The target was a His/Gly/Thr/Pro-type tRNA ligase C-terminal domain-containing protein from Paenibacillus: MESIMEMLRERELSLPVAQAAVVPIGEEGKSGALKAAAALRRAGIRTSLETGSRRLKKTLAAASAKGIRYVVLVGSDEAASGVVRLKDMRESKESLLSMQEAAAMIQDQPY

The starting design was an 83-residue minibinder: HRRRRIRRMLMRMVDRIFNRQEQAELSEIDEDYKTFLKMAGKSKKLRKEGKKEFKGMKKDLRKRMKKERKQFKKEVLAKFRKQ

Predicted structure:
């Protein structure tokens, strides 16, 4: 019984903090950002979608304050090329990746 | 008698945990949908895309939760049987 109660407690405590925030850049990034958020959620990644109405610096700071490790940026260039810009807030790195590559990277180091 | 009551209690506890998690994630999807609609404004194309994608996100979430709940119940019952 004690080990079963530990299983239940661990599952309940694993309730989520978003792992990634998706940010559209400009009007042309909105559709790509929507599709990126959908793809990340389909991969099981806890995801939030930002409006893009705030300055990028403020959006990144808000994500960091919430403990969100990854920011996924989609602007016109990214949308046209079928890629996203993945920013790792912990390691201060940016990568230009397909959605499949971005999802795999987040799944490998989710927190 | 007693074992069946305990088993039933454990299954209810699992259901409560998963219901809470599912509702929290559904609420997050709904909030993102509201955000997206504000962002899309009067664009019929974006609003149609959003409606489709957010409906799919909720469907995929419910499917994943159902699968995870079933597996978790199986693991709990296996440990219960050992005790």
């Amino acid at each position: 019984m004690e080990s079963i109660m530990e299983m239940l407690r661990e599952r309940e405590l694993s309730l989520p903090v978003a792992q990634a925030a998706v940010v559209p850049i400009g009007e042309e990034g909105k559709s790509g950002a929507l599709k990126a958020a959908a793809a990340l959620r389909r991969a099981g990644i806890r995801t939030s979608l930002e409006t893009g109405s705030r300055r990028l610096k403020k959006t990144l700071a808000a994500a960091s304050a919430k403990g969100i490790r990854y920011v996924v940026l989609v602007g016109s260039d990214e949308a046209a090329s079928g890629v996203v810009r993945l920013k790792d807030m912990r390691e201060s790195k940016e990568s230009l990746l397909s959605m499949q590559e971005a999802a795999a990277m987040i799944q490998d180091q989710p927190y | 008698h007693r074992r069946r009551r305990i088993r039933r209690m454990l299954m209810r506890m699992v259901d409560r945990i998963f219901n809470r998690q599912e509702q929290a994630e559904l609420s997050e999807i709904d909030e993102d949908y509201k955000t997206f609609l504000k962002m899309a404004g009067k664009s019929k194309k974006l609003r149609k895309e959003g409606k489709k994608e957010f409906k799919g996100m909720k469907k995929d979430l419910r499917k994943r939760m159902k699968k995870e709940r079933k597996q978790f119940k199986k693991e709990v019952l296996a440990k219960f049987r050992k005790q």

The site included a hydrophobic patch at the target's N-terminus (Met1, Ile4, Met5, Met7, Leu8), bordered by Arg11 and Glu12. It also took in a helical stretch from Lys30 to Arg42, the loop residue Arg46 and a strand from Thr47 to Leu49. The binder laid two helices across this surface. All structures and binding outcomes described here were predicted by computer, and none was measured.

Trial 1 made Q21E+A24E+F36W+Q83W. Binder Gln21 had hydrogen-bonded to target Arg11, Phe36 had rested on target Leu34 and Leu49, and Gln83 had bonded to the target's Met1 backbone; Ala24 had no steady partner. The variant was predicted to bind more avidly than the start and became the baseline, the best design so far. Glu21 formed a salt bridge with target Arg11, Trp36 additionally reached target Lys30, and Trp83 lay against target Met1. Charge pairing and broader aromatic surfaces may both have helped.

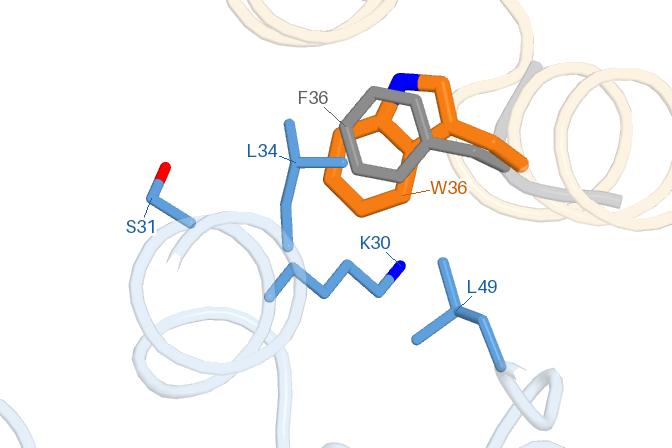
F36W beside target Lys30, Ser31, Leu34 and Leu49, with the old side chain gray, the new one orange and target residues blue. Each close-up shows one of several predicted models, with close polar atoms joined by dashes; the discussion ignores those that don't recur across predictions.

Trial 2 tested R20N+E21D+R64Y. Binder Arg20 and Glu21 had paired with target Glu12 and Arg11, respectively, and Arg64 had touched target Gly44. In the model, the variant engaged the target less strongly than the baseline did. Asp21 bridged target Arg11 and Arg46, and Tyr64 stayed on Gly44, but Asn20 found no partner and binder Glu68 lost target Arg11. The two broken salt bridges possibly outweighed the new one.

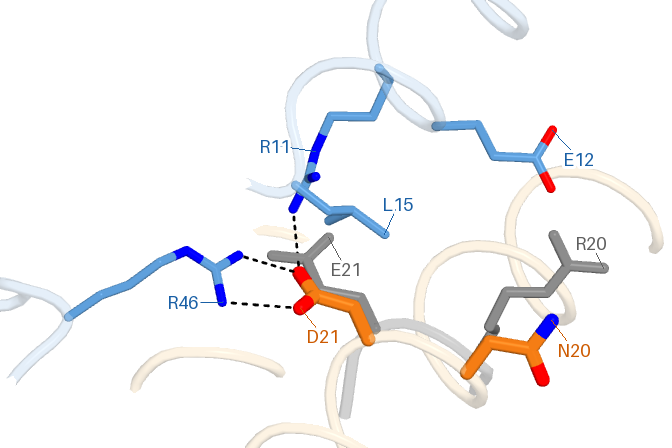
E21D and R20N near target Arg11, Glu12 and Arg46.

Trial 3 introduced W36D+E49D+E53H+F72I. Binder Trp36 and Glu53 had shared target Leu34, Glu49 had hydrogen-bonded to target Ser31, and Phe72 had covered target Met7, Leu8 and Arg11. The computed association was weaker than in the baseline. The binder shifted, bringing Asp36 and His53 to target Arg41, while Asp49 disengaged and Ile72 kept only Arg11. Removing two aromatic side chains plausibly undermined the original placement.

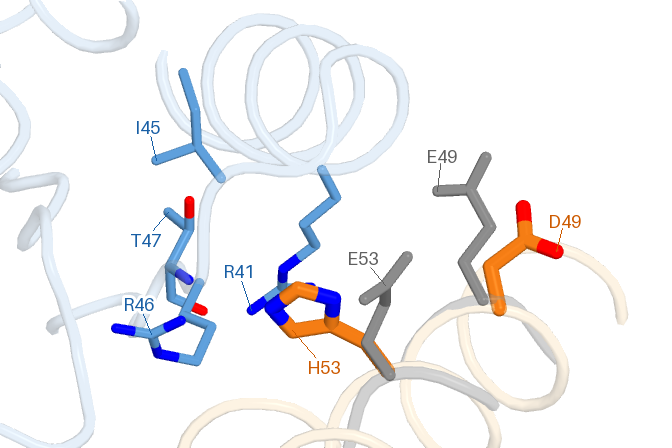
E53H and E49D with target Arg41, Arg46 and Thr47, the old binder overlaid on the new pose.

Trial 4 combined E49D+M57I. Binder Glu49 had bonded to target Ser31, and Met57 had lain across target Ala37, Ala38 and Arg41. With this pair, the binder was expected to bind less avidly. Asp49 lost the hydrogen bond and Ile57 no longer met Ala37, suggesting that the shorter side chains lacked reach.

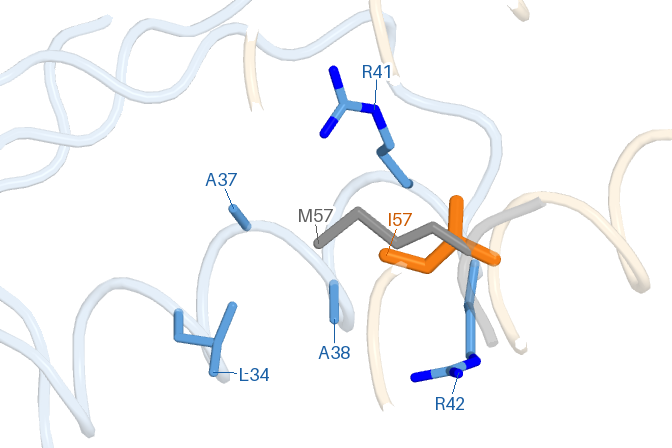
M57I beside target Ala37, Ala38 and Arg41.

Trial 5, E28N+M57Q, changed the same methionine along with binder Glu28, a salt-bridge partner of target Arg46. Predicted recognition of the target was essentially intact, and the baseline stood. Asn28 gave up the bridge, while Gln57 touched target Ala38 and hydrogen-bonded to Arg41, which may have compensated.

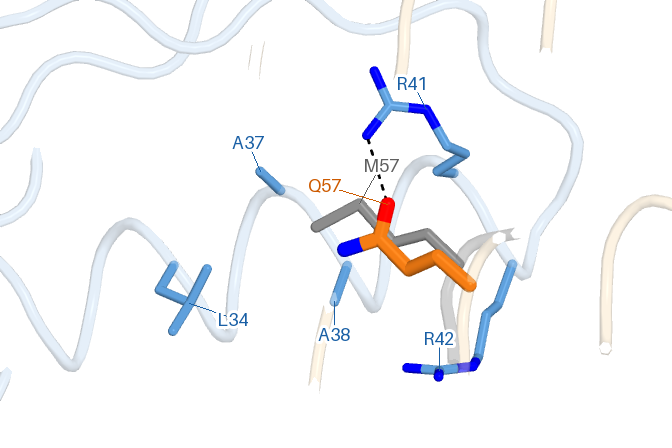
M57Q beside target Ala37, Ala38 and Arg41.

Trial 6 made L10W+F80I+W83K, at binder positions that together had covered target Met1 and Ile4. The variant was predicted to bind about as well as the baseline and was not kept. Trp10 spread over target Met1, Ile4, Met5 and Leu8, whereas Ile80 only grazed Ile4 and Lys83 had no lasting contact. Gains and losses on the same hydrophobic patch apparently cancelled.

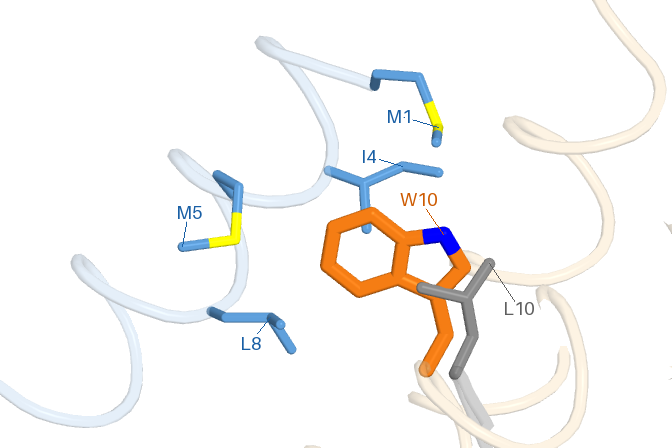
L10W with target Met1, Ile4, Met5 and Leu8.

Trial 7 tested E28V+L46V+E75N. The original binder residues had contacted target Arg46, Lys30 and Met7, respectively. The modelled variant engaged the target about as strongly as the baseline, which was retained. The replacements made marginal contact at most, while binder Trp36 and Glu49 picked up packing. The original contacts were probably peripheral or readily offset.

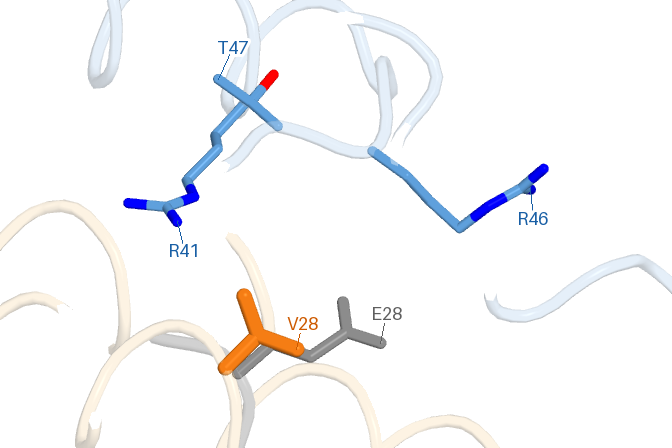
E28V near target Arg41, Arg46 and Thr47.

Trial 8 introduced E25A+R64H. Binder Glu25 had leaned on target Arg46, and Arg64 on target Gly44. The predicted association was far weaker than in the baseline. Ala25 scarcely reached Arg46, His64 had no steady partner, and binder Trp36 lost target Leu49. Releasing this target loop at two points may have mattered, although the contacts did not fully explain so large a drop.

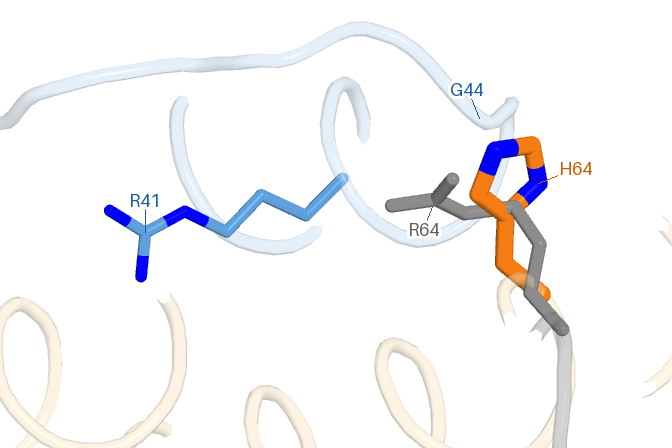
R64H near target Arg41 and Gly44.

Trial 9 combined M13P+E21R+E25Q+F80V. Binder Met13 and Phe80 had sat on the target's N-terminal patch, Glu21 had paired with target Arg11, and Glu25 had touched target Arg46. Computed recognition was about unchanged, so the baseline remained. Gln25 kept its contact, but Pro13 and Val80 largely withdrew, and Arg21 placed a positive charge near Arg11. A new hydrogen bond from binder Arg64 to the target's Arg41 backbone hardly accounted for this tolerance, especially as proline usually disrupts helices.

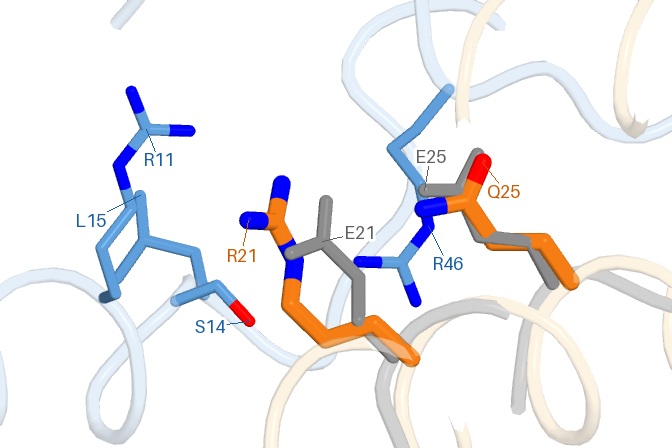
E21R and E25Q near target Arg11, Leu15 and Arg46.

Trial 10 made D32L+E53I+M57Y. Binder Asp32 had paired with target Arg41 and hydrogen-bonded to the target's Leu49 backbone; Glu53 and Met57 had lined the target helix from Leu34 to Arg41. With these substitutions, the binder was expected to bind less avidly. Ile53 and Tyr57 added contacts on that helix, but Leu32 offered only packing, and binder Glu25 and Glu28 lost target Arg46. Nonpolar surface seemed a poor exchange for the polar links.

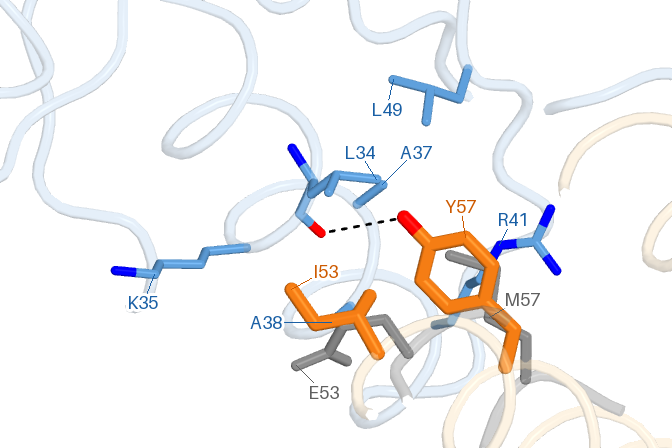
M57Y and E53I with target Leu34, Lys35, Ala38 and Arg41.

Trial 11 tested D32N+M39I. Binder Asp32 had linked target Arg41 and Leu49, while Met39 had touched target Pro24, Lys30 and Thr51. Predicted recognition was better, and this variant became the baseline. Asn32 hydrogen-bonded to the target backbone at both Thr47 and Leu49, Ile39 added packing against Leu49, and binder Glu25 and Glu28 took over pairing with Arg41. A closer fit along the target strand was a plausible cause, though neither substitution was tested alone.

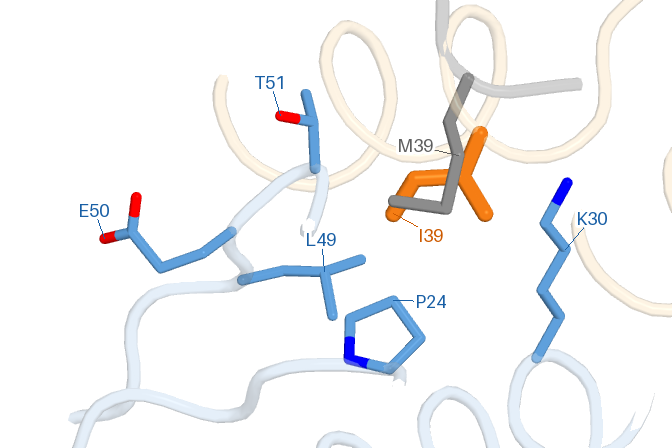
M39I among target Pro24, Lys30, Leu49 and Thr51.

Trial 12 introduced M57E+Q71E. Binder Met57 had rested on target Ala38 and Arg41, and Gln71 had no stable contact. In the model, the variant engaged the target less strongly than the new baseline did. Glu57 kept Ala38 and formed a salt bridge with Arg41, while Glu71 remained unengaged. These contacts did not explain the decline.

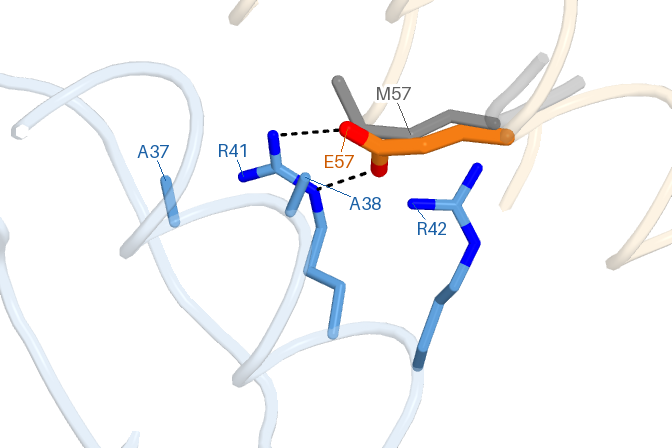
M57E beside target Ala38, Arg41 and Arg42.

Trial 13, D30S+M57E, repeated that methionine substitution and replaced binder Asp30, which had no steady partner. The computed association was about as strong as in the baseline, which stayed. Glu57 touched target Ala38 without the salt bridge, and Ser30 remained free. Glutamate at position 57 thus appeared tolerable, hinting that the previous decline involved Q71E.

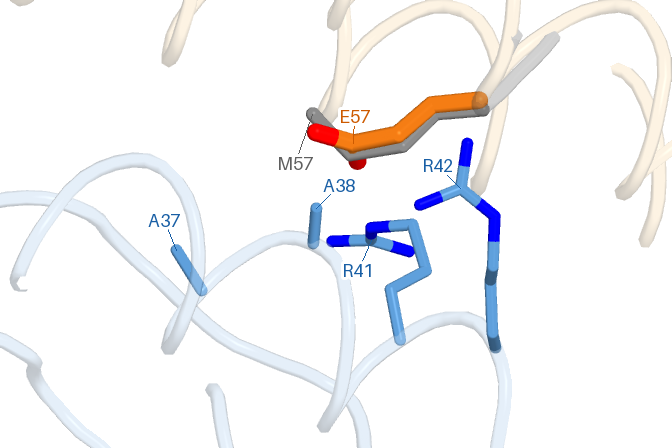
M57E with target Ala37, Ala38 and Arg41.

Trial 14 combined E25N+N32S+M57E. Binder Glu25 had contacted target Arg41 and Arg46, Asn32 the target strand, and Met57 target Ala38 and Arg41. The binder was expected to bind much as before, and the baseline was kept. Asn25 disengaged and Ser32 left the strand, but Ser32 hydrogen-bonded to target Arg41 and Glu57 formed a salt bridge with it. These links perhaps balanced the losses.

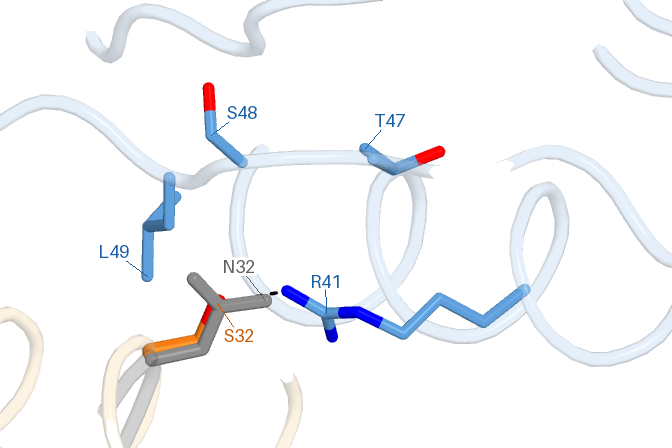
N32S with target Arg41, Thr47, Ser48 and Leu49.

Trial 15 made E21Q+N32E+E53G. Binder Glu21 had paired with target Arg11, Asn32 had bonded to the target strand, and Glu53 had contacted target Leu34 and Arg42. Predicted recognition improved, making this the baseline. Gln21 hydrogen-bonded to target Ser14 and to both the side chain and backbone of Arg11. Glu32 joined a salt bridge to target Arg41 with a bond to the target's Leu49 backbone, while Gly53 made no steady contact. The new polar links may have outweighed those surrendered.

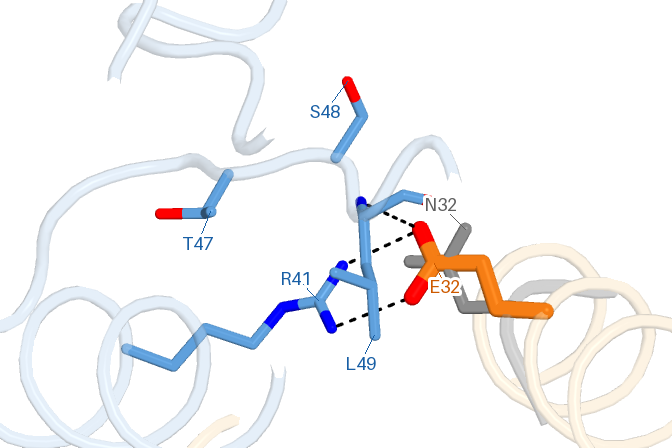
N32E with target Arg41, Thr47, Ser48 and Leu49.

Trial 16 tested M13F+E49H+D60R+K79V. Binder Met13 and Lys79 had lain on the target's N-terminal patch, Glu49 had bonded to target Ser31, and Asp60 had paired with target Arg42. The variant was predicted to bind far less avidly than the baseline. It could not be placed reliably on the target, so its contacts were unknown. Repulsion between binder Arg60 and target Arg42 was one possible contributor.

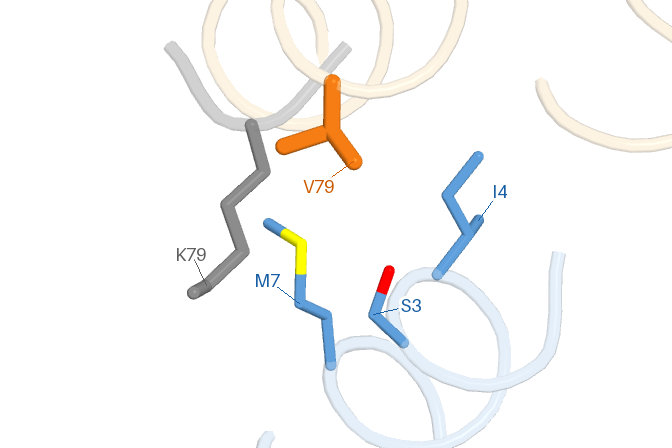
K79V with target Ser3, Ile4 and Met7.

Trial 17 introduced F18S+Q21M+R64A. Binder Phe18 and Gln21 had both held target Arg11, and Arg64 had rested on target Gly44 and Arg46. The modelled variant engaged the target less strongly than the baseline did. Ser18 and Ala64 lost contact, Met21 traded hydrogen bonds for packing against target Pro16, and binder Glu75 replaced Glu68 in pairing with Arg11. Thinner coverage of Arg11 and the Gly44 loop was a likely reason.

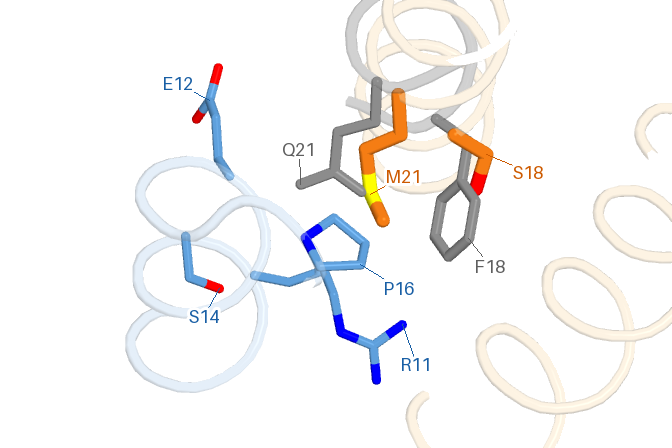
Q21M and F18S near target Arg11, Ser14 and Pro16.

Trial 18 combined E25N+T35D+E75K+K79Q. Binder Glu25, Thr35 and Glu75 had only brushed the target, near Pro16, Thr51 and Met7, while Lys79 had lain against target Ile4 and Met7. The predicted association was weaker than in the baseline. Gln79 preserved that packing, but binder Trp36 lost target Thr51, and binder Arg64 stopped packing against target Arg46. These indirect losses offered only a tentative explanation.

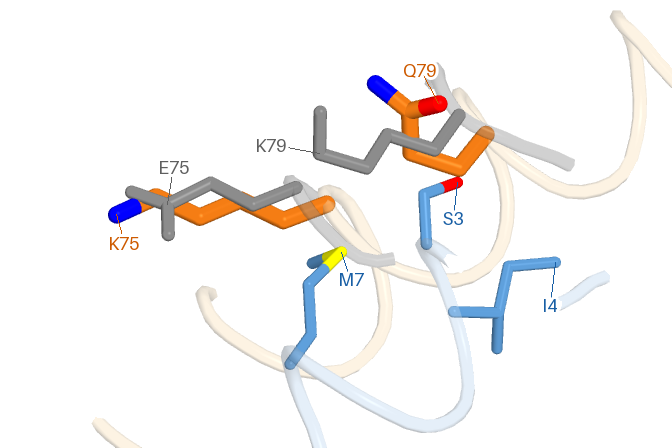
K79Q and E75K near target Ser3, Ile4 and Met7.

Trial 19 made E32A+G50A. Binder Glu32 had tied target Arg41 to the strand at Ser48 and Leu49, whereas Gly50 had just skimmed target Leu34. With this pair, the binder was expected to bind far less avidly. Ala32 lost every steady contact, while Ala50 met the target as lightly as glycine had. Loss of the polar anchor was the likelier cause, although it was not isolated.

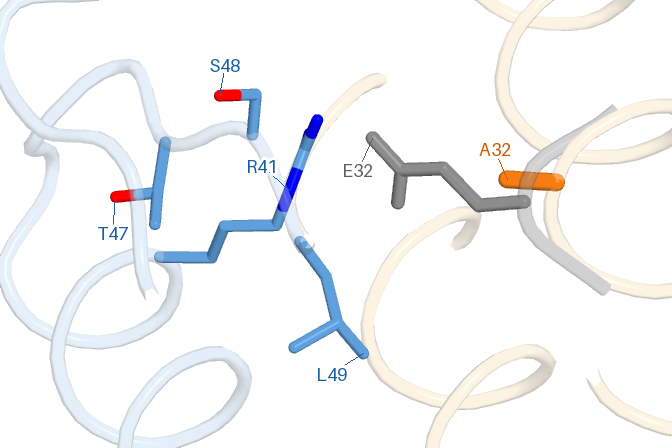
E32A with target Arg41, Thr47, Ser48 and Leu49.

The best design overall came from trial 15: HRRRRIRRMLMRMVDRIFNRQEQEELSEIDEEYKTWLKIAGKSKKLRKEGKKGFKGMKKDLRKRMKKERKQFKKEVLAKFRKW

It carried A24E+D32E+F36W+M39I+E53G+Q83W, position 21 having returned to glutamine. Its interface was modelled with confidence, and its predicted binding was far better than that of the start.

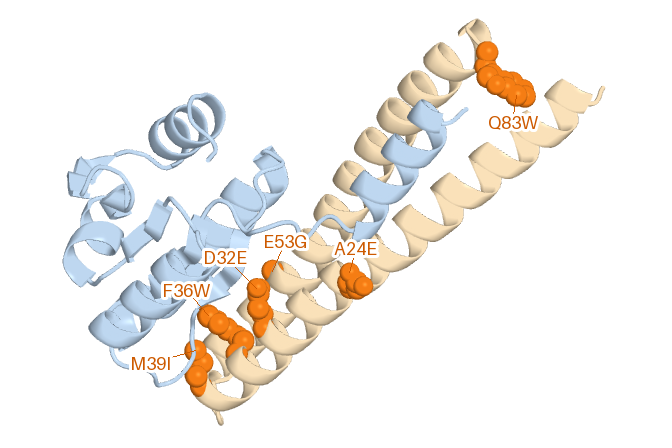
The final complex, with the target pale blue, the binder pale orange and side chains that differ from the start as orange spheres.

Taken together, the predictions favored a polar side chain at binder position 32 that could engage target Arg41, the strand backbone or, like glutamate, both. Variants with leucine or alanine there fared worse. Nearby, they favored hydrophobic binder residues, Trp36, Ile39 and Phe54, over target Lys30, Leu34, Leu49 and Thr51. The best design also surrounded target Arg11 with binder Phe18, Gln21, Glu68 and Phe72, and covered the N-terminal patch with binder Leu10, Met13, Phe80 and Trp83, although that packing tolerated change.

The predictions further favored keeping binder Arg20 opposite target Glu12, Glu49 opposite target Ser31, Asp60 opposite target Arg42, and Arg64 against the target's Gly44 loop. Every variant that altered one of these was predicted to bind worse, as was the one that removed the binder's aromatic rings at positions 36 and 72 together. Binder positions 28 and 57 were more forgiving. Because substitutions always came in groups, each of these preferences remained an inference.